Interviewer: The target is an amino acid-binding protein from Dictyobacter, possibly just one domain of it.

Target sequence: MTTHKRLVLALQPDMLAICRLEPTAHISEDILNGNFVAITKTNEELSIICPQDNIPEEVIYTKGWRCLRIEGPFSHDTSGILASVLTPLANAHLSVFTTTTFDTGHILIKEENLNHAIQLLTQTGHVIRSENKVTVPYAIQ

Starting minibinder: NEFAEMLKELLETILKSVKKEGESIEEAIEFAEVLVKVFKQEGLSEEEAEQYMEEFLEKLKALQ

Structure prediction before any mutation:
Amino acid sequence: MTTHKRLVLALQPDMLAICRLEPTAHISEDILNGNFVAITKTNEELSIICPQDNIPEEVIYTKGWRCLRIEGPFSHDTSGILASVLTPLANAHLSVFTTTTFDTGHILIKEENLNHAIQLLTQTGHVIRSENKVTVPYAIQ
Amino acid sequence: NEFAEMLKELLETILKSVKKEGESIEEAIEFAEVLVKVFKQEGLSEEEAEQYMEEFLEKLKALQ
């Protein structure tokens, strides 16, 4: 069996909110302002992830989410990449929200759990980049 | 400067993982390439990045 998939994850600067709207709700184009916006529409709901300073009026939301972006590598074996990030978090019972895009996956973690999540992920072998530091696996020390 | 030291230590750890734990050479190179890319975004100079990657590849080749 392969040892494990080591990834570089980048902590994004924005504090995000996850909003729930009715499927038929009108969205102002202003919702697209900001560095991160994800919109998912189904027949059951309209879900929006956006900067928490840009939450639509009169919606149900949760806020205080930080985002870890998967930077790679994405070489010849992409299976299990998301699992390698989610499994250690799930084993510690941390609440997460995920969204994947054409380029990569994004893991949302509540701000109060962020330091614990970084510790767990680095213990797994991942490297976490943030604004002015890189957190490395503890065993490297 | 501090990022250069961190990158150097990370690359050495990757070498140890290949040598001691038998991790794939190909996977080690791919991981190192992502690390170098990210550290250049954090301010590591192109010259330092190329130097450390070259040293890493030479040491990695010597493990074969």

Designer: Nothing here comes from an assay; every structure and every effect on binding is a model's prediction.

Interviewer: Do the binder substitutions Glu26 to Ser and Leu35 to Trp improve predicted affinity over the start, our first reference?

Designer: No, predicted affinity is far poorer. In the reference's second helix, Leu35 rests against target Val8 and Val127, while Glu26 has no lasting partner. The variant cannot be placed reliably, perhaps because tryptophan crowds those valines.

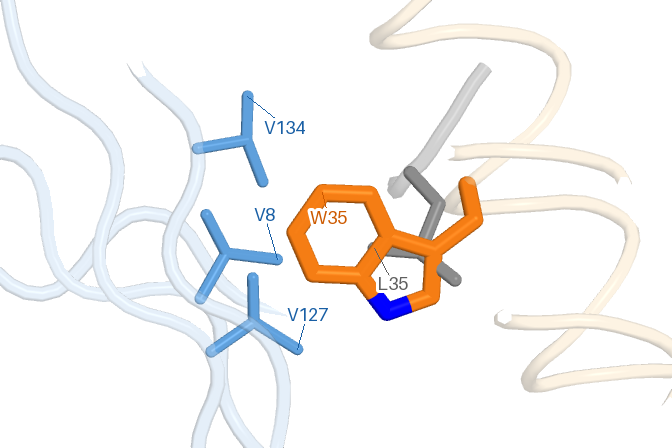
Leu35 to Trp near target Val8, Val127 and Val134, with the old side chain gray, the new orange and target residues blue. Only one of the repeated predictions is pictured each time, with dashes for its possible hydrogen bonds; only those that persist from model to model count as bonds in the text.

Interviewer: Would you expect Glu26 to Tyr with Glu30 to Asp to help engagement?

Designer: No, they should hinder it. Binder Glu30 lies against Pro73 in a target loop. Aspartate may be too short to reach, but the variant's position is uncertain, and either substitution could be responsible.

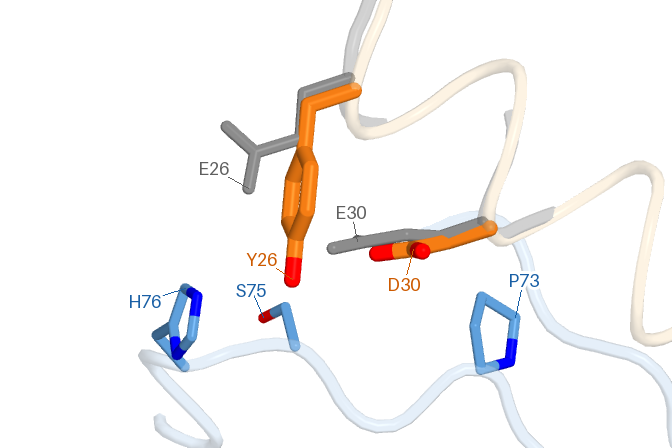
Glu30 to Asp and Glu26 to Tyr, with target Pro73, Ser75 and His76.

Interviewer: Sort Met6 to Ile with Glu42 to His: stronger, weaker or no change?

Designer: No real change is predicted, so the reference stays. Ile6, on the binder's first helix, still touches target Val134. His42 trades a salt bridge to target Arg129 for a backbone hydrogen bond, and binder Gln41 loses its bond to that arginine. This polar site seems adaptable.

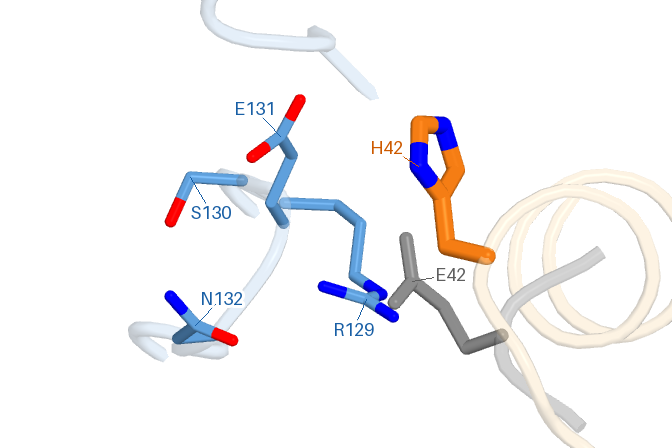
Glu42 to His, with target Arg129 and Asn132.

Interviewer: Is the variant with Leu35 to Tyr and Gln41 to Asp predicted to bind less well?

Designer: Yes, far less well, with no dependable bound arrangement. Again a large ring replaces the leucine beside target Val8 and Val127, which suggests limited room. Replacing Gln41, which hydrogen-bonds to target Arg129, may also contribute.

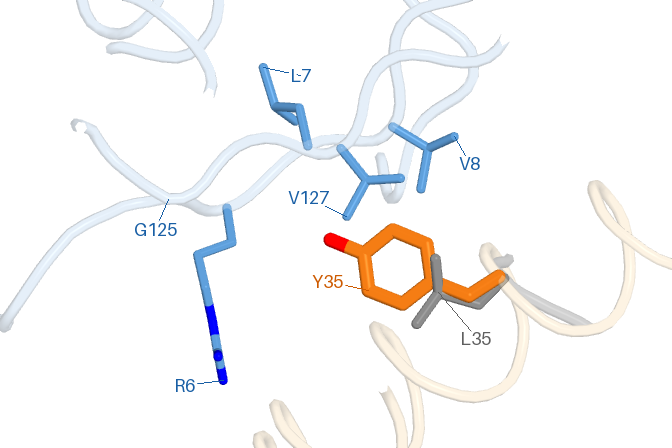
Leu35 to Tyr overlaid on the reference pose, with target Val8 and Val127.

Interviewer: Do Glu23 to His and Glu30 to His give better modelled affinity?

Designer: No, modelled affinity is poorer. Glu23, in a binder loop, forms a salt bridge with target Arg6, and Glu30 touches target Pro73. The new contacts are unclear, but histidine lacks the negative charge that complements arginine.

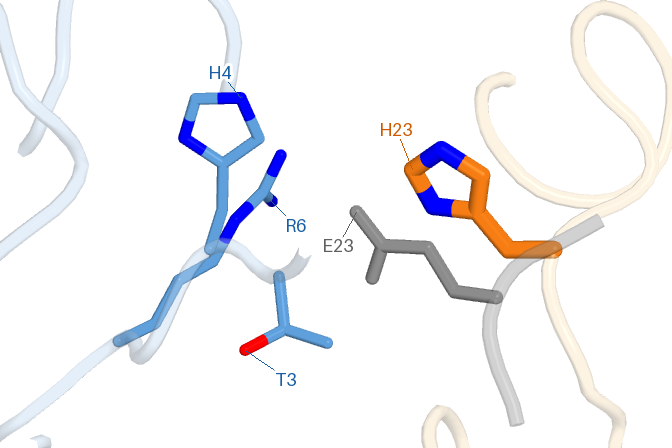
Glu23 to His, with target Thr3, His4 and Arg6.

Interviewer: Should Leu10 to Phe with Glu23 to Arg help the binder engage?

Designer: No, they should hinder it greatly. Leu10 nestles against target Val136 and Ile140, where a ring might fit awkwardly, and Arg23 could repel target Arg6. Without a trustworthy pose, both explanations remain inferences.

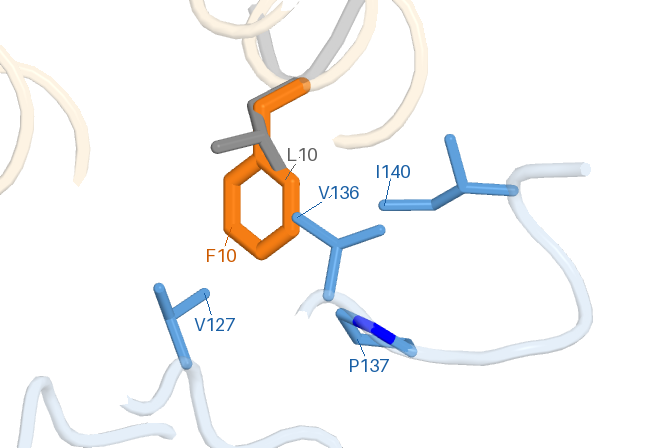
Leu10 to Phe overlaid on the reference pose, with target Val136, Pro137 and Ile140.

Interviewer: Where does Glu9 to Phe with Leu35 to Tyr fall: stronger, weaker or unchanged?

Designer: Much weaker, by prediction, and its placement is unresolved. Glu9 only grazes target Ile140 in the reference. Three variants with an aromatic at binder position 35 now fare badly alongside different substitutions, making that ring the likelier cause.

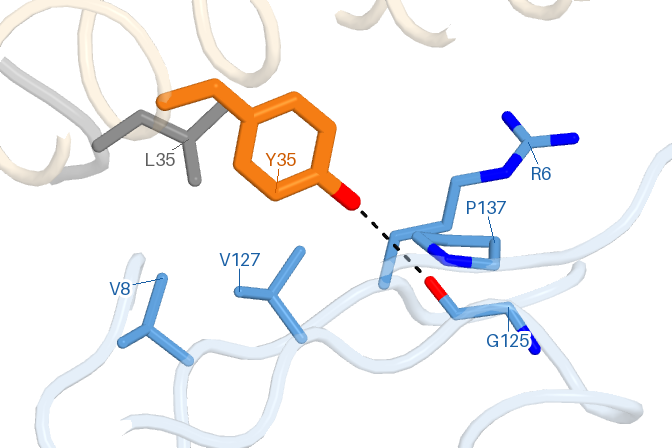
Leu35 to Tyr, with target Val8, Val127 and Pro137.

Interviewer: Do Glu26 to Ser and Phe31 to Tyr weaken predicted binding?

Designer: No, it should bind about as well, and the reference stays. Tyr31 covers target Arg6, Leu7, Val8 and Pro73 just as phenylalanine does, so the hydroxyl seems tolerated. Ser26 has no lasting partner, and its apparent harmlessness points to Trp35 as the first variant's problem.

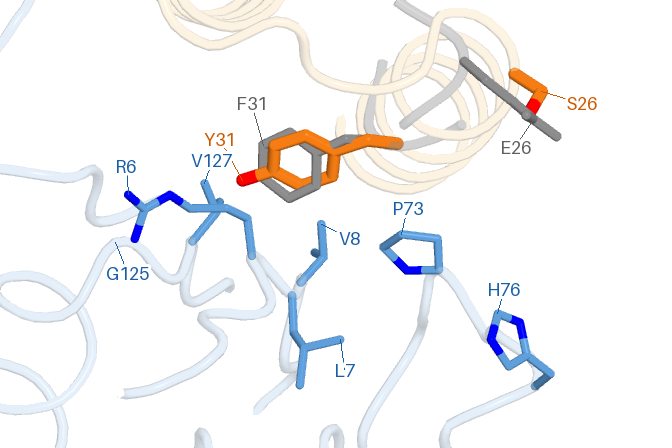
Phe31 to Tyr and Glu26 to Ser, with target Arg6, Val8, Pro73 and His76.

Interviewer: Does Glu23 to Gln with Val34 to Gln raise computed affinity?

Designer: No, computed affinity falls, and the pose is doubtful. Gln23 cannot keep the salt bridge to target Arg6. Val34 sits on target Val8, Glu71, Gly72 and Pro73, a largely nonpolar patch that may suit an amide poorly.

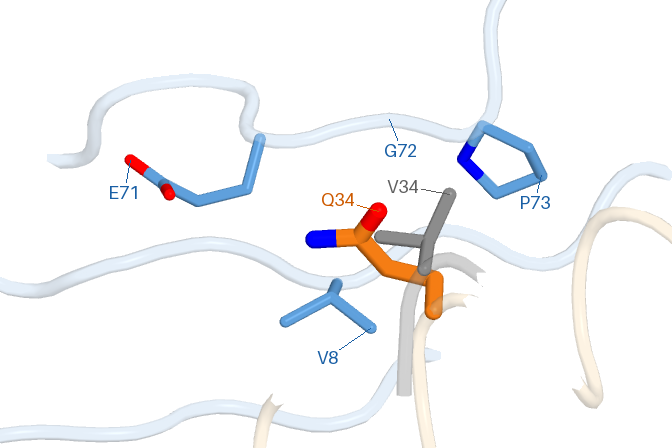
Val34 to Gln, with target Val8, Glu71, Gly72 and Pro73.

Interviewer: Would Ile14 to Val with Glu26 to Ile help engagement?

Designer: No, they should hinder it. Neither original residue holds a steady target contact, and the variant has no reliable placement, so contacts don't explain this result.

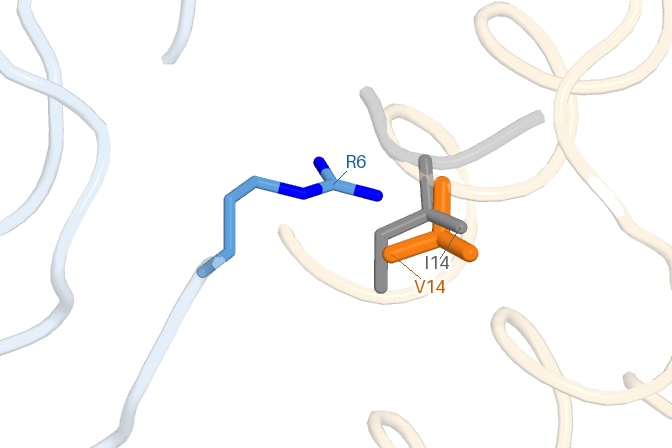
Ile14 to Val, with target Arg6.

Interviewer: Stronger, weaker or unchanged for Ile14 to Tyr with Phe31 to Glu?

Designer: Weaker, the prediction says. The bound geometry is uncertain, but glutamate replaces the ring covering target Leu7, Val8 and Pro73, and burying a charge there is probably costly, even near target Arg6. The bulkier Tyr14 could matter too.

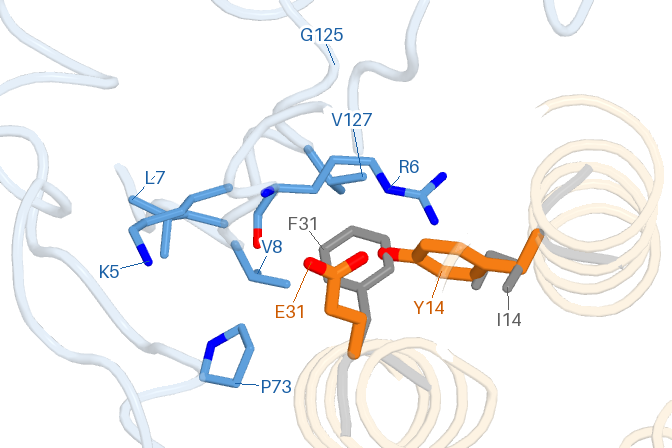
Phe31 to Glu and Ile14 to Tyr overlaid on the reference pose, with target Arg6, Leu7, Val8 and Pro73.

Interviewer: Is the variant with Leu10 to Val and Val34 to Phe expected to bind less well?

Designer: No, it should bind far better, and it becomes the reference. Phe34 meets the same target residues, Val8, Glu71, Gly72 and Pro73, plausibly covering them more fully. Val10 keeps target Val136 and exchanges Ile140 for Pro137. Binder Ile14 and Glu23 gain contacts with target Arg6 and His4, respectively. Meanwhile, binder Leu35 and Val38 leave target Val8, and Gln41 loses its bond to target Arg129. The credit belongs to the pair.

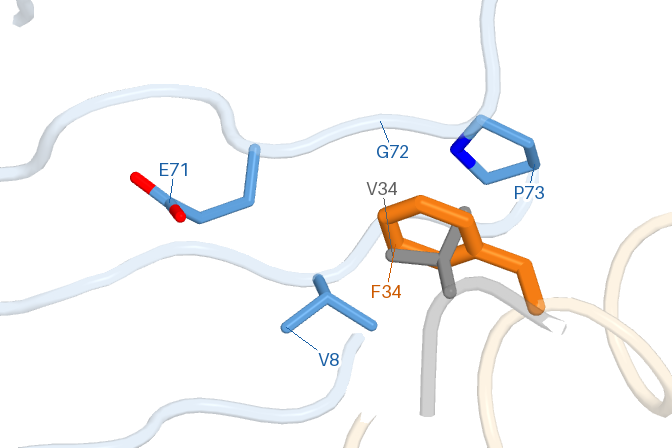
Val34 to Phe, with target Val8, Glu71, Gly72 and Pro73.

Interviewer: Do Ile14 to Gln and Phe34 to Leu improve on this reference's predicted affinity?

Designer: No, predicted affinity is far poorer. Leu34 misses target Glu71, Gln14 only brushes target Arg6 where isoleucine packs, and binder Phe31 loses target Val8. New hydrogen bonds from binder Ser17 and Gln41 to target Arg6 and Arg129 apparently cannot offset the lost packing.

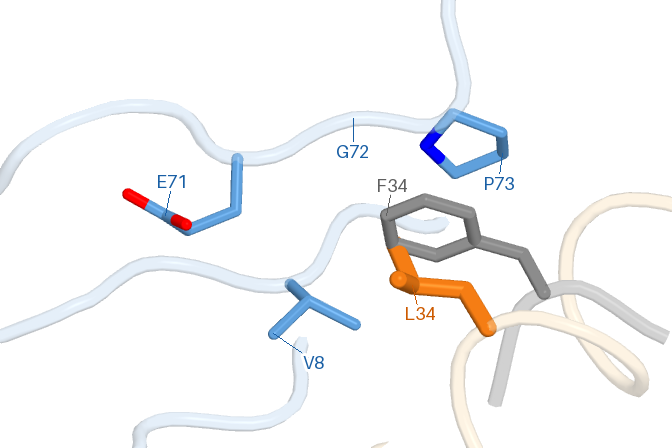
Phe34 to Leu, with target Val8, Glu71, Gly72 and Pro73.

Interviewer: Would you expect Phe31 to Gln with Phe39 to Trp to help?

Designer: No, they should hinder engagement severely, leaving no credible pose. Gln31 removes the ring spanning target Arg6 through Val8 and Pro73, while tryptophan may be too large where Phe39 meets target Val134.

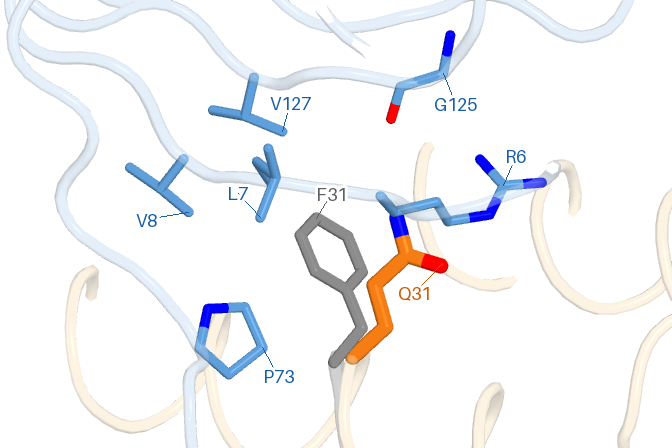
Phe31 to Gln overlaid on the reference pose, with target Arg6, Leu7, Val8 and Pro73.

Interviewer: How would you sort Glu30 to Tyr with Phe31 to Trp?

Designer: As a weaker predicted binder. Both positions keep their partners, with Tyr30 adding a hydrogen bond to the backbone of target Phe74, and Trp31 reaching target Val127. Despite further gains elsewhere, binder Ile14, Glu23 and Phe34 lose target Arg6, His4 and Glu71, respectively. The added bulk may shift the binder's seating.

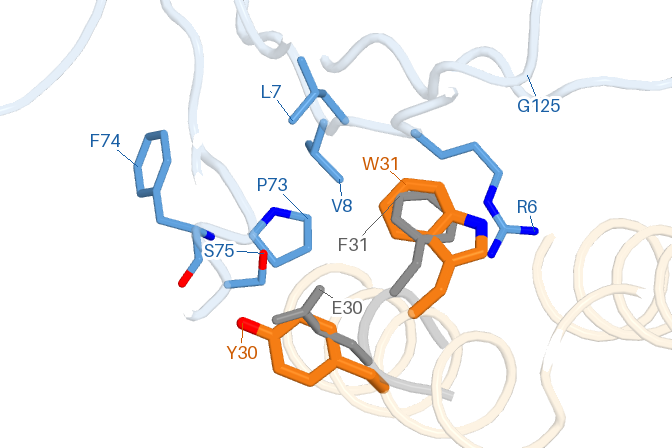
Phe31 to Trp and Glu30 to Tyr, with target Val8, Pro73, Phe74 and Ser75.

Interviewer: Should the variant with Thr13 to His and Glu27 to Asp bind less well?

Designer: No, it is predicted to bind better, and both substitutions join the reference. His13 retains threonine's contacts with target Pro137, Tyr138 and Ala139 and adds a hydrogen bond to target Arg6. Where Glu27 only skims target His4 and Lys5, Asp27 forms a salt bridge with that lysine, perhaps because the shorter acid positions its charge better. Binder Glu30 also gains a hydrogen bond to the backbone of target Ser75. Either substitution could drive the improvement.

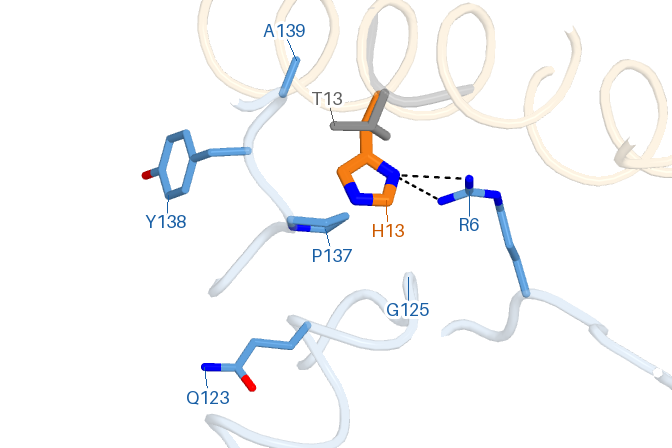
Thr13 to His, with target Arg6, Pro137, Tyr138 and Ala139.

Interviewer: Do Glu9 to Ala and Gln41 to Glu give better modelled affinity?

Designer: No, modelled affinity is about equal, so neither is kept. Ala9 touches target Tyr138 as Glu9 does, and binder position 41 has no lasting partner either way.

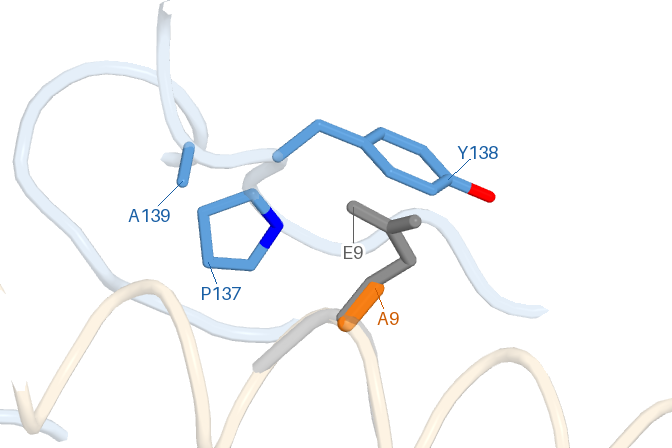
Glu9 to Ala, with target Pro137, Tyr138 and Ala139.

Interviewer: Which design is best overall?

Designer: The one carrying Leu10 to Val, Thr13 to His, Glu27 to Asp and Val34 to Phe, which is predicted to bind far better than the start.

Final sequence: NEFAEMLKEVLEHILKSVKKEGESIEDAIEFAEFLVKVFKQEGLSEEEAEQYMEEFLEKLKALQ

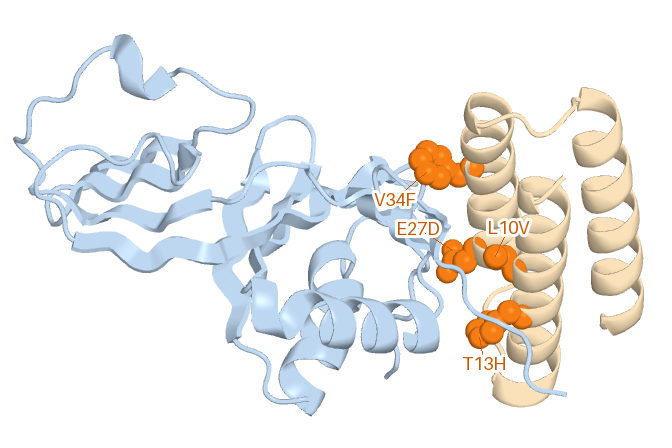
The final complex, with the target pale blue, the binder pale orange and side chains that differ from the start as orange spheres.

Interviewer: What does this target want from a binder?

Designer: The predictions favor two rings on the second helix, Phe31 and Phe34, over target Val8 and Pro73, with tyrosine tolerated at 31. Beside them, Leu35 meets target Val127 and Phe39 meets target Val134. On the first helix, compact Val10 and hydrogen-bonding His13 line the target loop around Pro137.

Around that core they favor acids: binder Glu23 for target Arg6, Asp27 for target Lys5, and Glu30 for target Ser75 and His76. Binder positions 6, 9, 41 and 42 look more permissive.

Because the substitutions come in pairs, individual warnings are inferences. Still, the predictions favor avoiding aromatics at 35, glutamate, glutamine or tryptophan at 31, smaller or polar residues at 34, and loss of the negative charge at 23.